The surface that the nanobody covers is largely greasy: one edge strand rich in leucine, isoleucine and alanine, a nearby tryptophan on a second strand, and a helix that adds some polar character at the border. It belongs to a protein annotated as cellobiose phosphorylase, from Paenibacillaceae, and the chain shown may be only one domain of it. The structures and the effects on binding described here are all computed, plausible estimates rather than laboratory results.

Target sequence: MGAYYNCMRCMNQRVRIWTRDGCIHEGRIVRVDSDNVYMETDRRDGSFGTRNSILTLSLFTLLAIALI

Starting nanobody sequence: QVQLVESGGGLVQAEGSLRLSCLVSGDIIIIGDMGWYRQAPGKQREFVARIFGYDDITYADSVRGRFTISKDNSKKTLYLQMGSLQPEDTAVYYCRLDLPGSYWGQGTQVTVSS

Predicted structure:
């Protein structure tokens, strides 16, 4: 069971995702394809005023996914 | 919060077996490394075994051939099957998630009597 399947199981749910670069990302999974997961994030530092930012994460970089 | 809870430790005679479990609490799916470490009295904490994904496994030389690490993602549980136990295996065993933020369990005591 790879990262693709695990992201698909969390479609439309709010998640916390740990990545290989040491970052932790929070948002709602809105799309998953063969290479990436796409998250709608709330407000981010440095993205003032943006309400519907989409963060693209490579499936290769994922270490863990938690429902929040 | 993500928490790790070890169980399965205890007192066992030499050449015996134990199976340690580490339950990962919370709704989390682990894709990256999980592992076991141990700390014997008077010694530094040392690596025992790790598993990346489902089948990329590394053991410390001292336990190779005697211990088996595995995990069951449906039960959110990491296991350490310990066989041919010796008094030198006496230690507190810790479960670890190798994620940013470093996640450790509280430890479970394993005591091997001769």
């Amino acid at each position: 069971m790879g990262a693709y399947y695990n992201c698909m199981r969390c479609m439309n749910q709010r998640v916390r995702i740990w990545t290989r670069d040491g970052c932790i990302h929070e948002g709602r999974i809105v799309r998953v394809d063969s290479d990436n997961v796409y998250m709608e994030t709330d407000r981010r530092d440095g993205s003032f005023g943006t309400r519907n930012s989409i963060l693209t994460l490579s499936l290769f970089t994922l270490l863990a996914i938690a429902l929040i | 919060q993500v928490q790790l809870v070890e169980s399965g430790g205890g007192l066992v005679q030499a050449e015996g077996s134990l199976r340690l479990s580490c339950l990962v609490s919370g709704d989390i799916i682990i894709i990256g490394d999980m592992g076991w470490y141990r700390q014997a009295p008077g010694k530094q904490r040392e690596f025992v075994a790790r598993i990346f994904g489902y089948d990329d496994i590394t053991y410390a030389d001292s336990v190779r051939g005697r211990f088996t690490i595995s995990k069951d993602n449906s039960k959110k549980t990491l296991y350490l099957q310990m066989g041919s136990l010796q008094p030198e295996d006496t230690a507190v065993y810790y479960c670890r998630l190798d994620l940013p933020g470093s996640y450790w369990g509280q430890g479970t005591q394993v005591t091997v009597s001769s």

Residues are numbered sequentially along each chain, not by an antibody scheme. On the target, the strand L62–L67 lies beside the binder's CDR1. Binder residues D27, I29, G32 and I31 pair with it backbone to backbone, at L67, I65 and L63, while the side chains of I28 and I31 rest on its hydrophobic residues. From CDR3, L99 and P100 lean on target W18. CDR2 contributes F52, near target R20, and Y54, whose side chain hydrogen-bonds to the backbone of target M1. This is the first working design.

## Variant 1: I29T and I30L

Two neighbouring CDR1 residues change together: I29T swaps a greasy side chain for a smaller, partly polar one, and I30L exchanges one hydrophobic shape for another. The pair is predicted to impair binding. In the working design, I29 sits against target N6 and its backbone pairs with I65, while I30 has only light contact with L63 and A64. The model places neither new side chain with confidence. Losing hydrophobic surface at position 29 may contribute, but the two effects cannot be separated. The working design is unchanged.

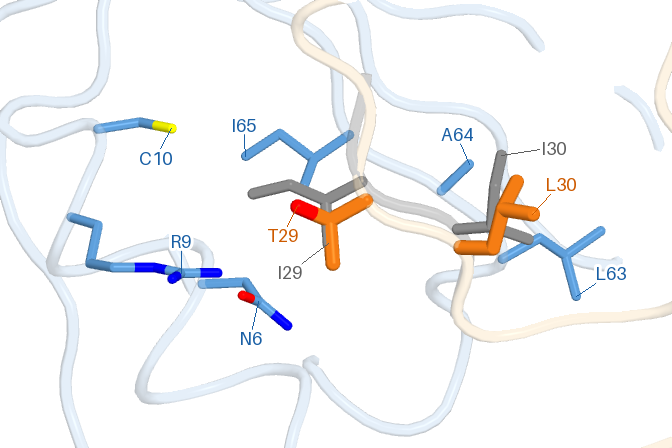
Close-up of I29T and I30L, with the old side chains in gray, the new ones in orange and target residues, including N6, L63 and I65, in blue. The close-ups each come from a single predicted structure, whose polar contacts are dashed; the discussion ignores those that don't recur across predictions.

## Variant 2: I28D and L99M

Here I28D puts a negative charge in CDR1, and L99M puts a longer, more flexible hydrophobic side chain in CDR3. Predicted affinity is lower. I28 normally lies against target W18, A64 and A66, and L99 against W18, L63 and A64, so both edits fall on the same greasy patch. Neither replacement has a reliable position in the model. A likely reason is that a charged aspartate is poorly suited to such nonpolar surroundings, though L99M may share the blame. Neither edit is kept.

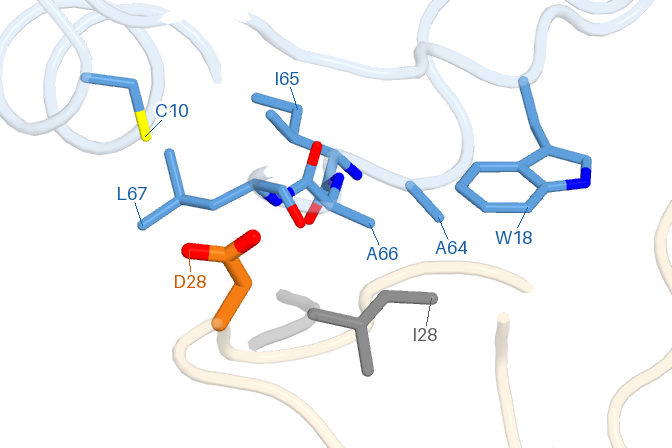
Close-up of I28D, laid onto the earlier design's pose, with target W18, A64 and A66 among the residues drawn.

## Variant 3: L99G

This variant changes L99 alone, and L99G removes the side chain altogether. It comes out behind in the prediction. The leucine fills space against target W18, L63 and A64, and glycine has nothing to put there; its own placement is uncertain too. The inference is simple: this patch rewards hydrophobic bulk, and glycine supplies none. L99 stays.

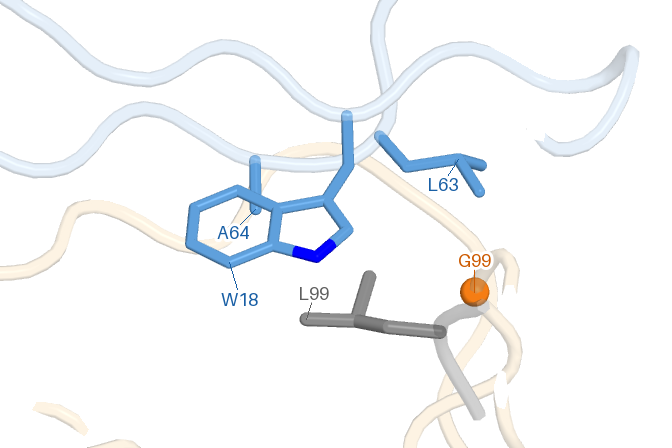
Close-up of L99G beside target W18, L63 and A64.

## Variant 4: Y54L

In CDR2, Y54L trades an aromatic side chain with a hydroxyl for a purely hydrophobic one. The replacement is predicted to be neutral. Y54's side chain makes a hydrogen bond to the backbone of target M1, which leucine cannot make, and the model gives L54 no dependable position. Since the prediction hardly moves, that hydrogen bond probably contributes little to the modelled binding. With no gain to carry forward, Y54 remains.

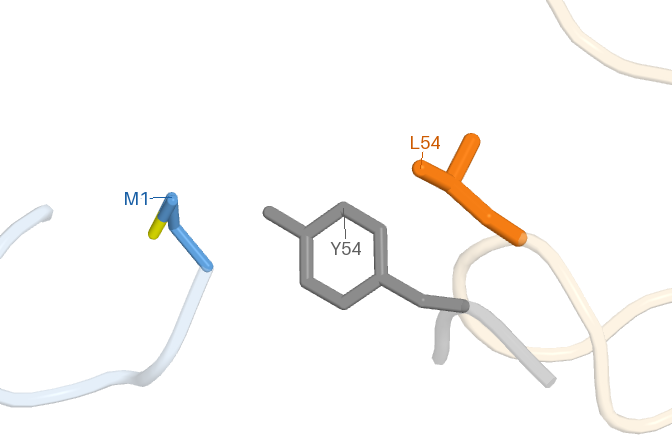
Close-up of Y54L near target M1.

## Variant 5: I30Y and I31T

Two adjacent CDR1 residues change again: I30Y introduces a large aromatic, and I31T a smaller side chain with a hydroxyl. Together they are predicted to be deleterious. Of the two original residues, I31 has far more contact, lying against target A3, L62, L63 and I65 while its backbone pairs with L63; I30 merely grazes L63 and A64. Neither new residue is placed confidently. Threonine offers less hydrophobic surface to this patch, which may matter, but the pairing leaves each edit's share unknown. Both isoleucines stay.

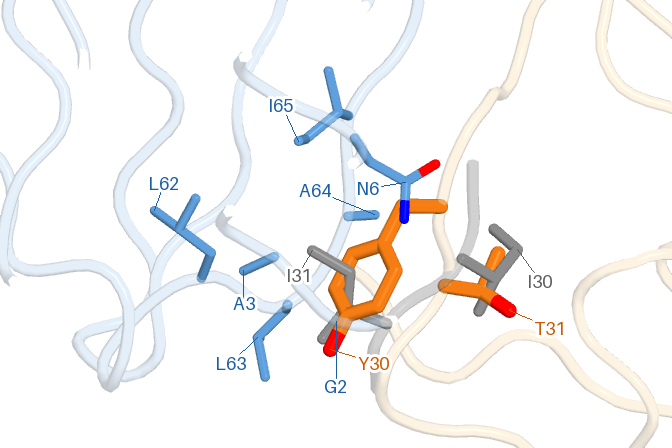
Close-up of I30Y and I31T, with target A3, L62, L63 and I65 among the residues drawn.

## Variant 6: I31M

I31M changes the same CDR1 position by itself, replacing a branched hydrophobic side chain with a longer, unbranched one. It is predicted to improve binding. M31 keeps everything I31 has, namely the contacts with target A3, L62, L63 and I65 and the backbone pairing with L63, and adds A64. Methionine's length and flexibility plausibly let it cover more of this greasy surface without giving up hydrophobic character. I31M is carried forward, and the working design now has M31.

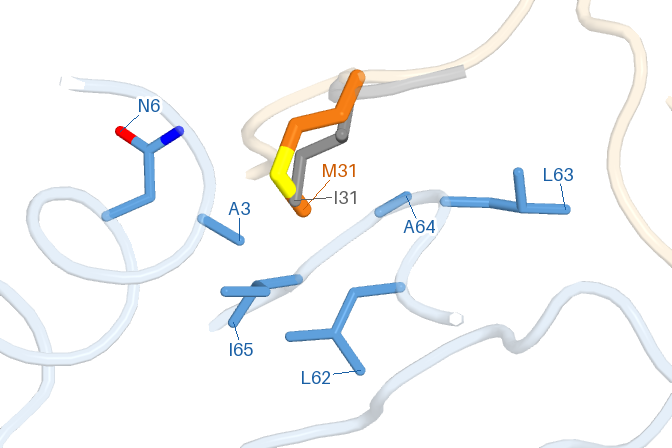
Close-up of I31M against target A3, L62, L63, A64 and I65.

## Variant 7: I30T and P100G

This variant joins a CDR1 edit to a CDR3 edit: I30T makes position 30 smaller and more polar, and P100G strips away proline's ring. Predicted affinity decreases sharply. I30 has little contact to lose, whereas P100 rests on target W18, G22 and I24 and makes a backbone hydrogen bond to W18. Neither replacement settles into a trusted position. Glycine lacks proline's nonpolar surface and is much more flexible, a possible cause, but I30T is not cleared by this result. I30 and P100 are retained.

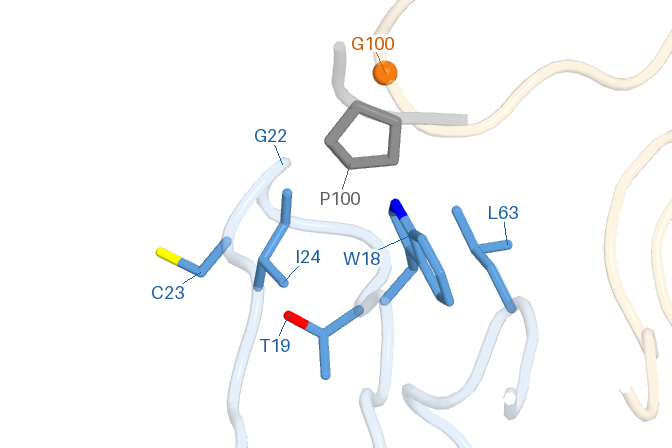
Close-up of P100G, with target W18, G22 and I24 among the residues drawn.

## Variant 8: F52E and L99I

F52E turns a CDR2 aromatic into a negatively charged residue, while L99I moves a branch point within a CDR3 hydrophobic side chain of the same size. The combination comes out ahead in the prediction. I99 holds the same three target neighbours as L99: W18, L63 and A64. At position 52, neither the phenylalanine nor the glutamate has a lasting contact in the models compared here. The contacts therefore do not explain the gain, and nothing isolates which edit is responsible. Both are carried forward, so the working design now has M31, E52 and I99.

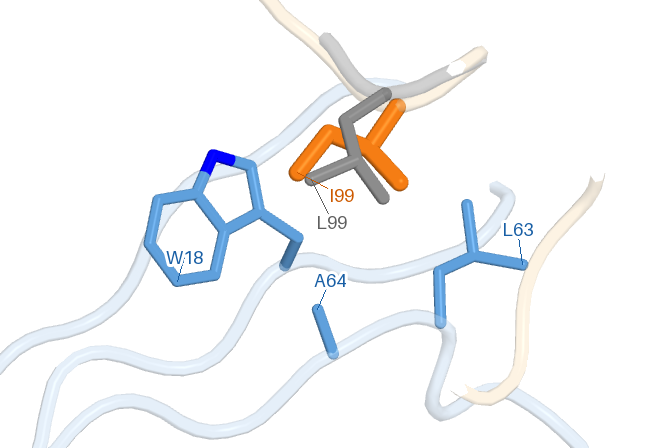
Close-up of L99I beside target W18, L63 and A64.

## Variant 9: Y103L

Further along CDR3, Y103L replaces an aromatic residue with a smaller aliphatic one. The replacement is predicted to impair binding. Y103 makes only slight contact with target W18, and L103 makes no steady contact at all. The more telling change is next door: binder I99 loses its hold on target L63 and A64, keeping only its contact with W18. Perhaps the large tyrosine helps to support the CDR3 arrangement that presents I99. Y103 stays.

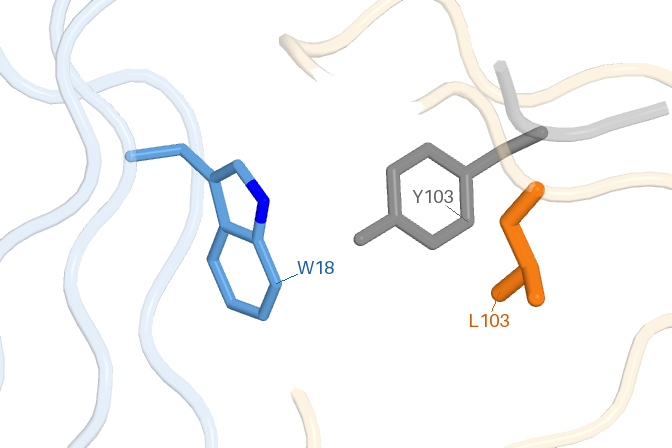
Close-up of Y103L near target W18.

## Variant 10: G32P

At the end of the CDR1 stretch that runs along the target strand, G32P replaces the most flexible residue with the most rigid. Predicted affinity is far lower. G32 has no side chain to offer; its role is a backbone-to-backbone hydrogen bond with target L63. The model no longer places this residue reliably once it is proline. Proline's restricted backbone is probably a poor match for a position whose contribution comes through the backbone. G32 is kept.

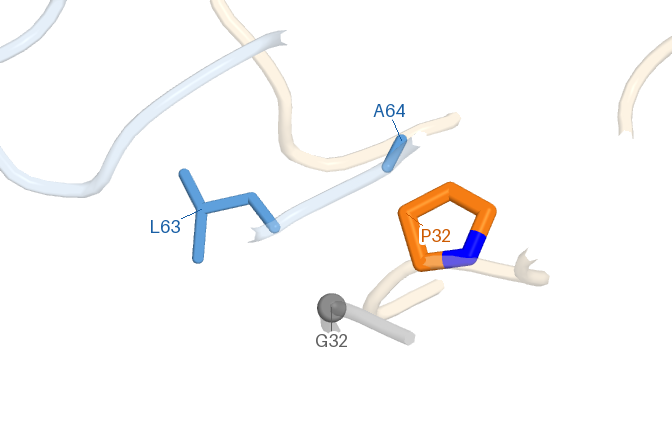
Close-up of G32P beside target L63 and A64.

## Variant 11: I29N

I29N puts a polar amide in place of a hydrophobic CDR1 side chain. It is predicted to be strongly deleterious. Yet the listed contacts survive intact: N29 still lies against target N6, and its backbone still pairs with I65. Contacts alone therefore do not account for the drop. One possible reason is that a polar side chain gains too little here to repay the loss of hydrophobic surface. I29 remains in the working design.

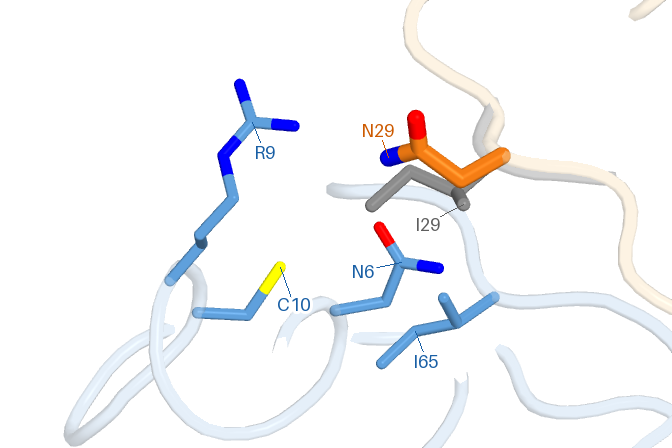
Close-up of I29N among target N6, R9, C10 and I65.

## Variant 12: I30Y

I30Y returns, this time without a partner and in the updated design. Predicted affinity falls by a large margin. I30 has only faint contact with target L63 and A64, and Y30 has no position the model trusts, so little in the contacts explains so big an effect. Tyrosine's bulk may be hard to accommodate at this point in the loop, but that is a tentative reading. What the variant does show is that I30Y is predicted to be harmful by itself in this design. I30 stays.

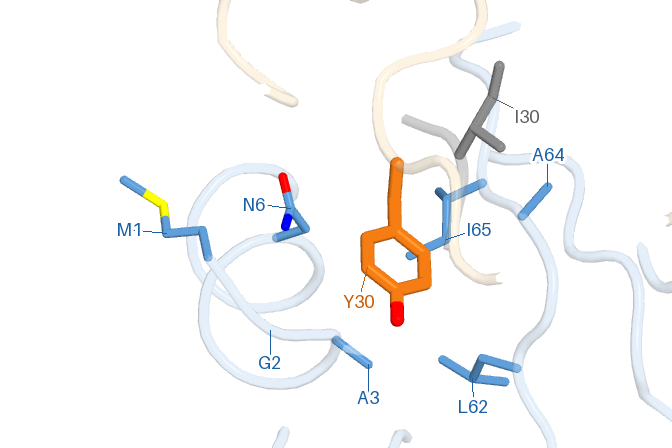
Close-up of I30Y, with target A3, L62, A64 and I65 among the residues drawn.

## Variant 13: I29F

I29F brings a larger, aromatic side chain to position 29. The replacement is predicted to be beneficial. F29 keeps I29's contact with target N6 and its backbone pairing with I65, and it also reaches R9 and C10 on the helix. The likely advantage is size combined with hydrophobicity, which lets one residue cover more of the target. I29F is carried forward, joining M31, E52 and I99.

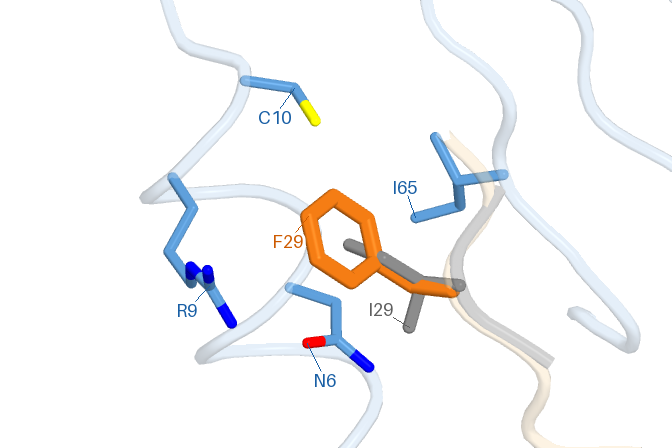
Close-up of I29F reaching target N6, R9, C10 and I65.

## Variant 14: F29D

F29D exchanges that aromatic ring for a short, negatively charged side chain. Binding is predicted to be much weaker. On paper D29 looks respectable: it forms a salt bridge with target R9, touches N6 and I65, and preserves the backbone pairing with I65. What it gives up is the contact with C10 and the ring's broad nonpolar surface. The inference is that one salt bridge does not make up for that loss. F29 stays.

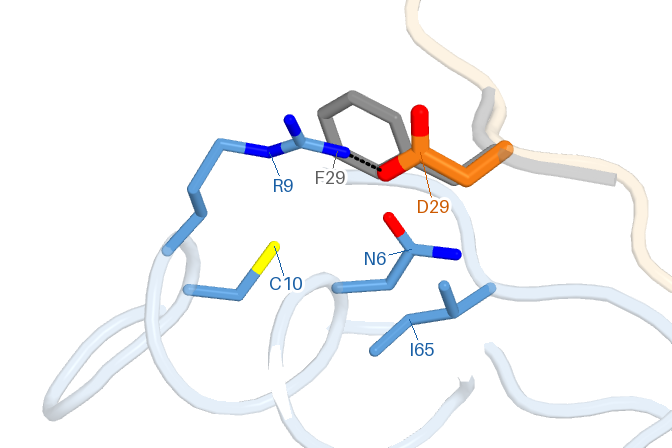
Close-up of F29D near target N6, R9, C10 and I65.

## Variant 15: P100K

In CDR3, P100K substitutes a long, positively charged side chain for a compact nonpolar ring. The variant lands far behind in predicted affinity. P100 lies against target W18, G22 and I24, with a backbone hydrogen bond to W18, and the model cannot place K100 dependably in its stead. A flexible, charged side chain is probably a poor substitute for a rigid, nonpolar one on this surface. P100 remains.

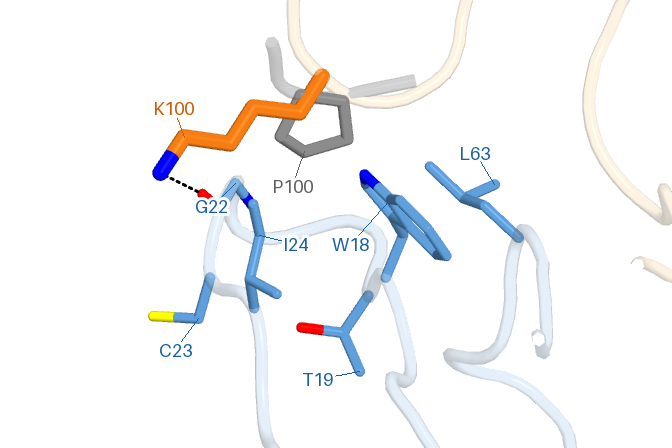
Close-up of P100K, with target W18, G22 and I24 among the residues drawn.

## Variant 16: Y103R

Y103R replaces the CDR3 tyrosine with a long, positively charged residue. It is predicted to be deleterious. The light contact with target W18 disappears, and binder I99 again suffers, this time losing A64. As with the leucine at this position, the aromatic side chain seems to matter more for its surroundings than its own small contact suggests. Y103 stays.

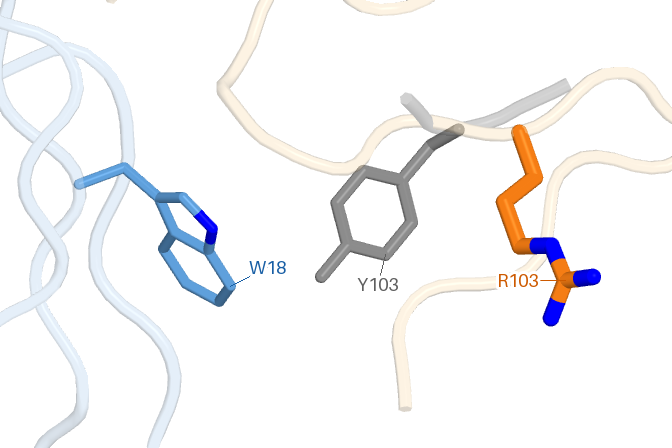
Close-up of Y103R near target W18.

## The best design and what the target wants

The best design is the one reached with I29F, and it carries I29F, I31M, F52E and L99I. Its predicted affinity is far higher than the starting design's, and its modelled interface is held with moderate confidence. In this final model E52 forms a salt bridge with target R20, a contact not seen when F52E was introduced.

Final nanobody sequence: QVQLVESGGGLVQAEGSLRLSCLVSGDIFIMGDMGWYRQAPGKQREFVARIEGYDDITYADSVRGRFTISKDNSKKTLYLQMGSLQPEDTAVYYCRLDIPGSYWGQGTQVTVSS

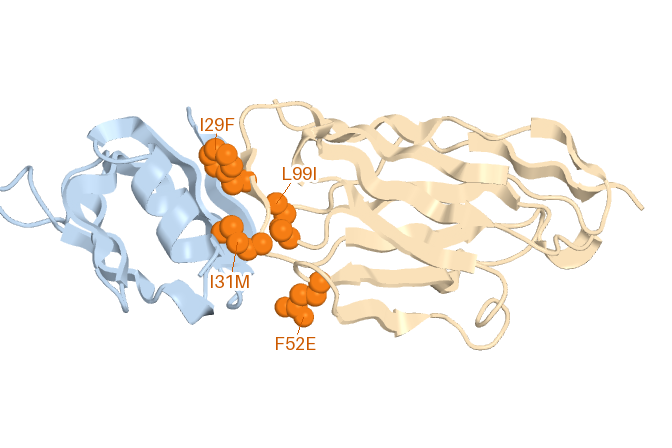
The whole final complex, with the target in pale blue, the binder in pale orange and the side chains that differ from the start as orange spheres.

The predictions favor a binder whose CDR1 runs along the target strand L62–L67 and fills the greasy surface around it. Position 29 wants a large hydrophobic side chain: phenylalanine leads, isoleucine is acceptable, and asparagine and aspartate fare badly even with their contacts in place. Position 31 favors long, flexible methionine; threonine failed there only alongside I30Y, so its own effect is open. Position 30 is best left as isoleucine. Tyrosine is harmful there by itself, while leucine and threonine were seen only in losing pairs. G32 should stay free of proline, because its backbone does the work.

Around target W18, the predictions favor isoleucine or leucine at position 99 over glycine, proline at 100 over lysine, and tyrosine at 103 over leucine or arginine. Methionine at 99, aspartate at 28 and glycine at 100 also belong to losing pairs, which makes them suspects rather than proven faults. In CDR2, position 54 tolerates change, and glutamate at 52 is reasonable opposite R20, although its benefit was never separated from that of L99I. Above all, avoid placing charge or polarity where the target offers a greasy surface: a new polar contact, even a salt bridge, may not repay what is lost.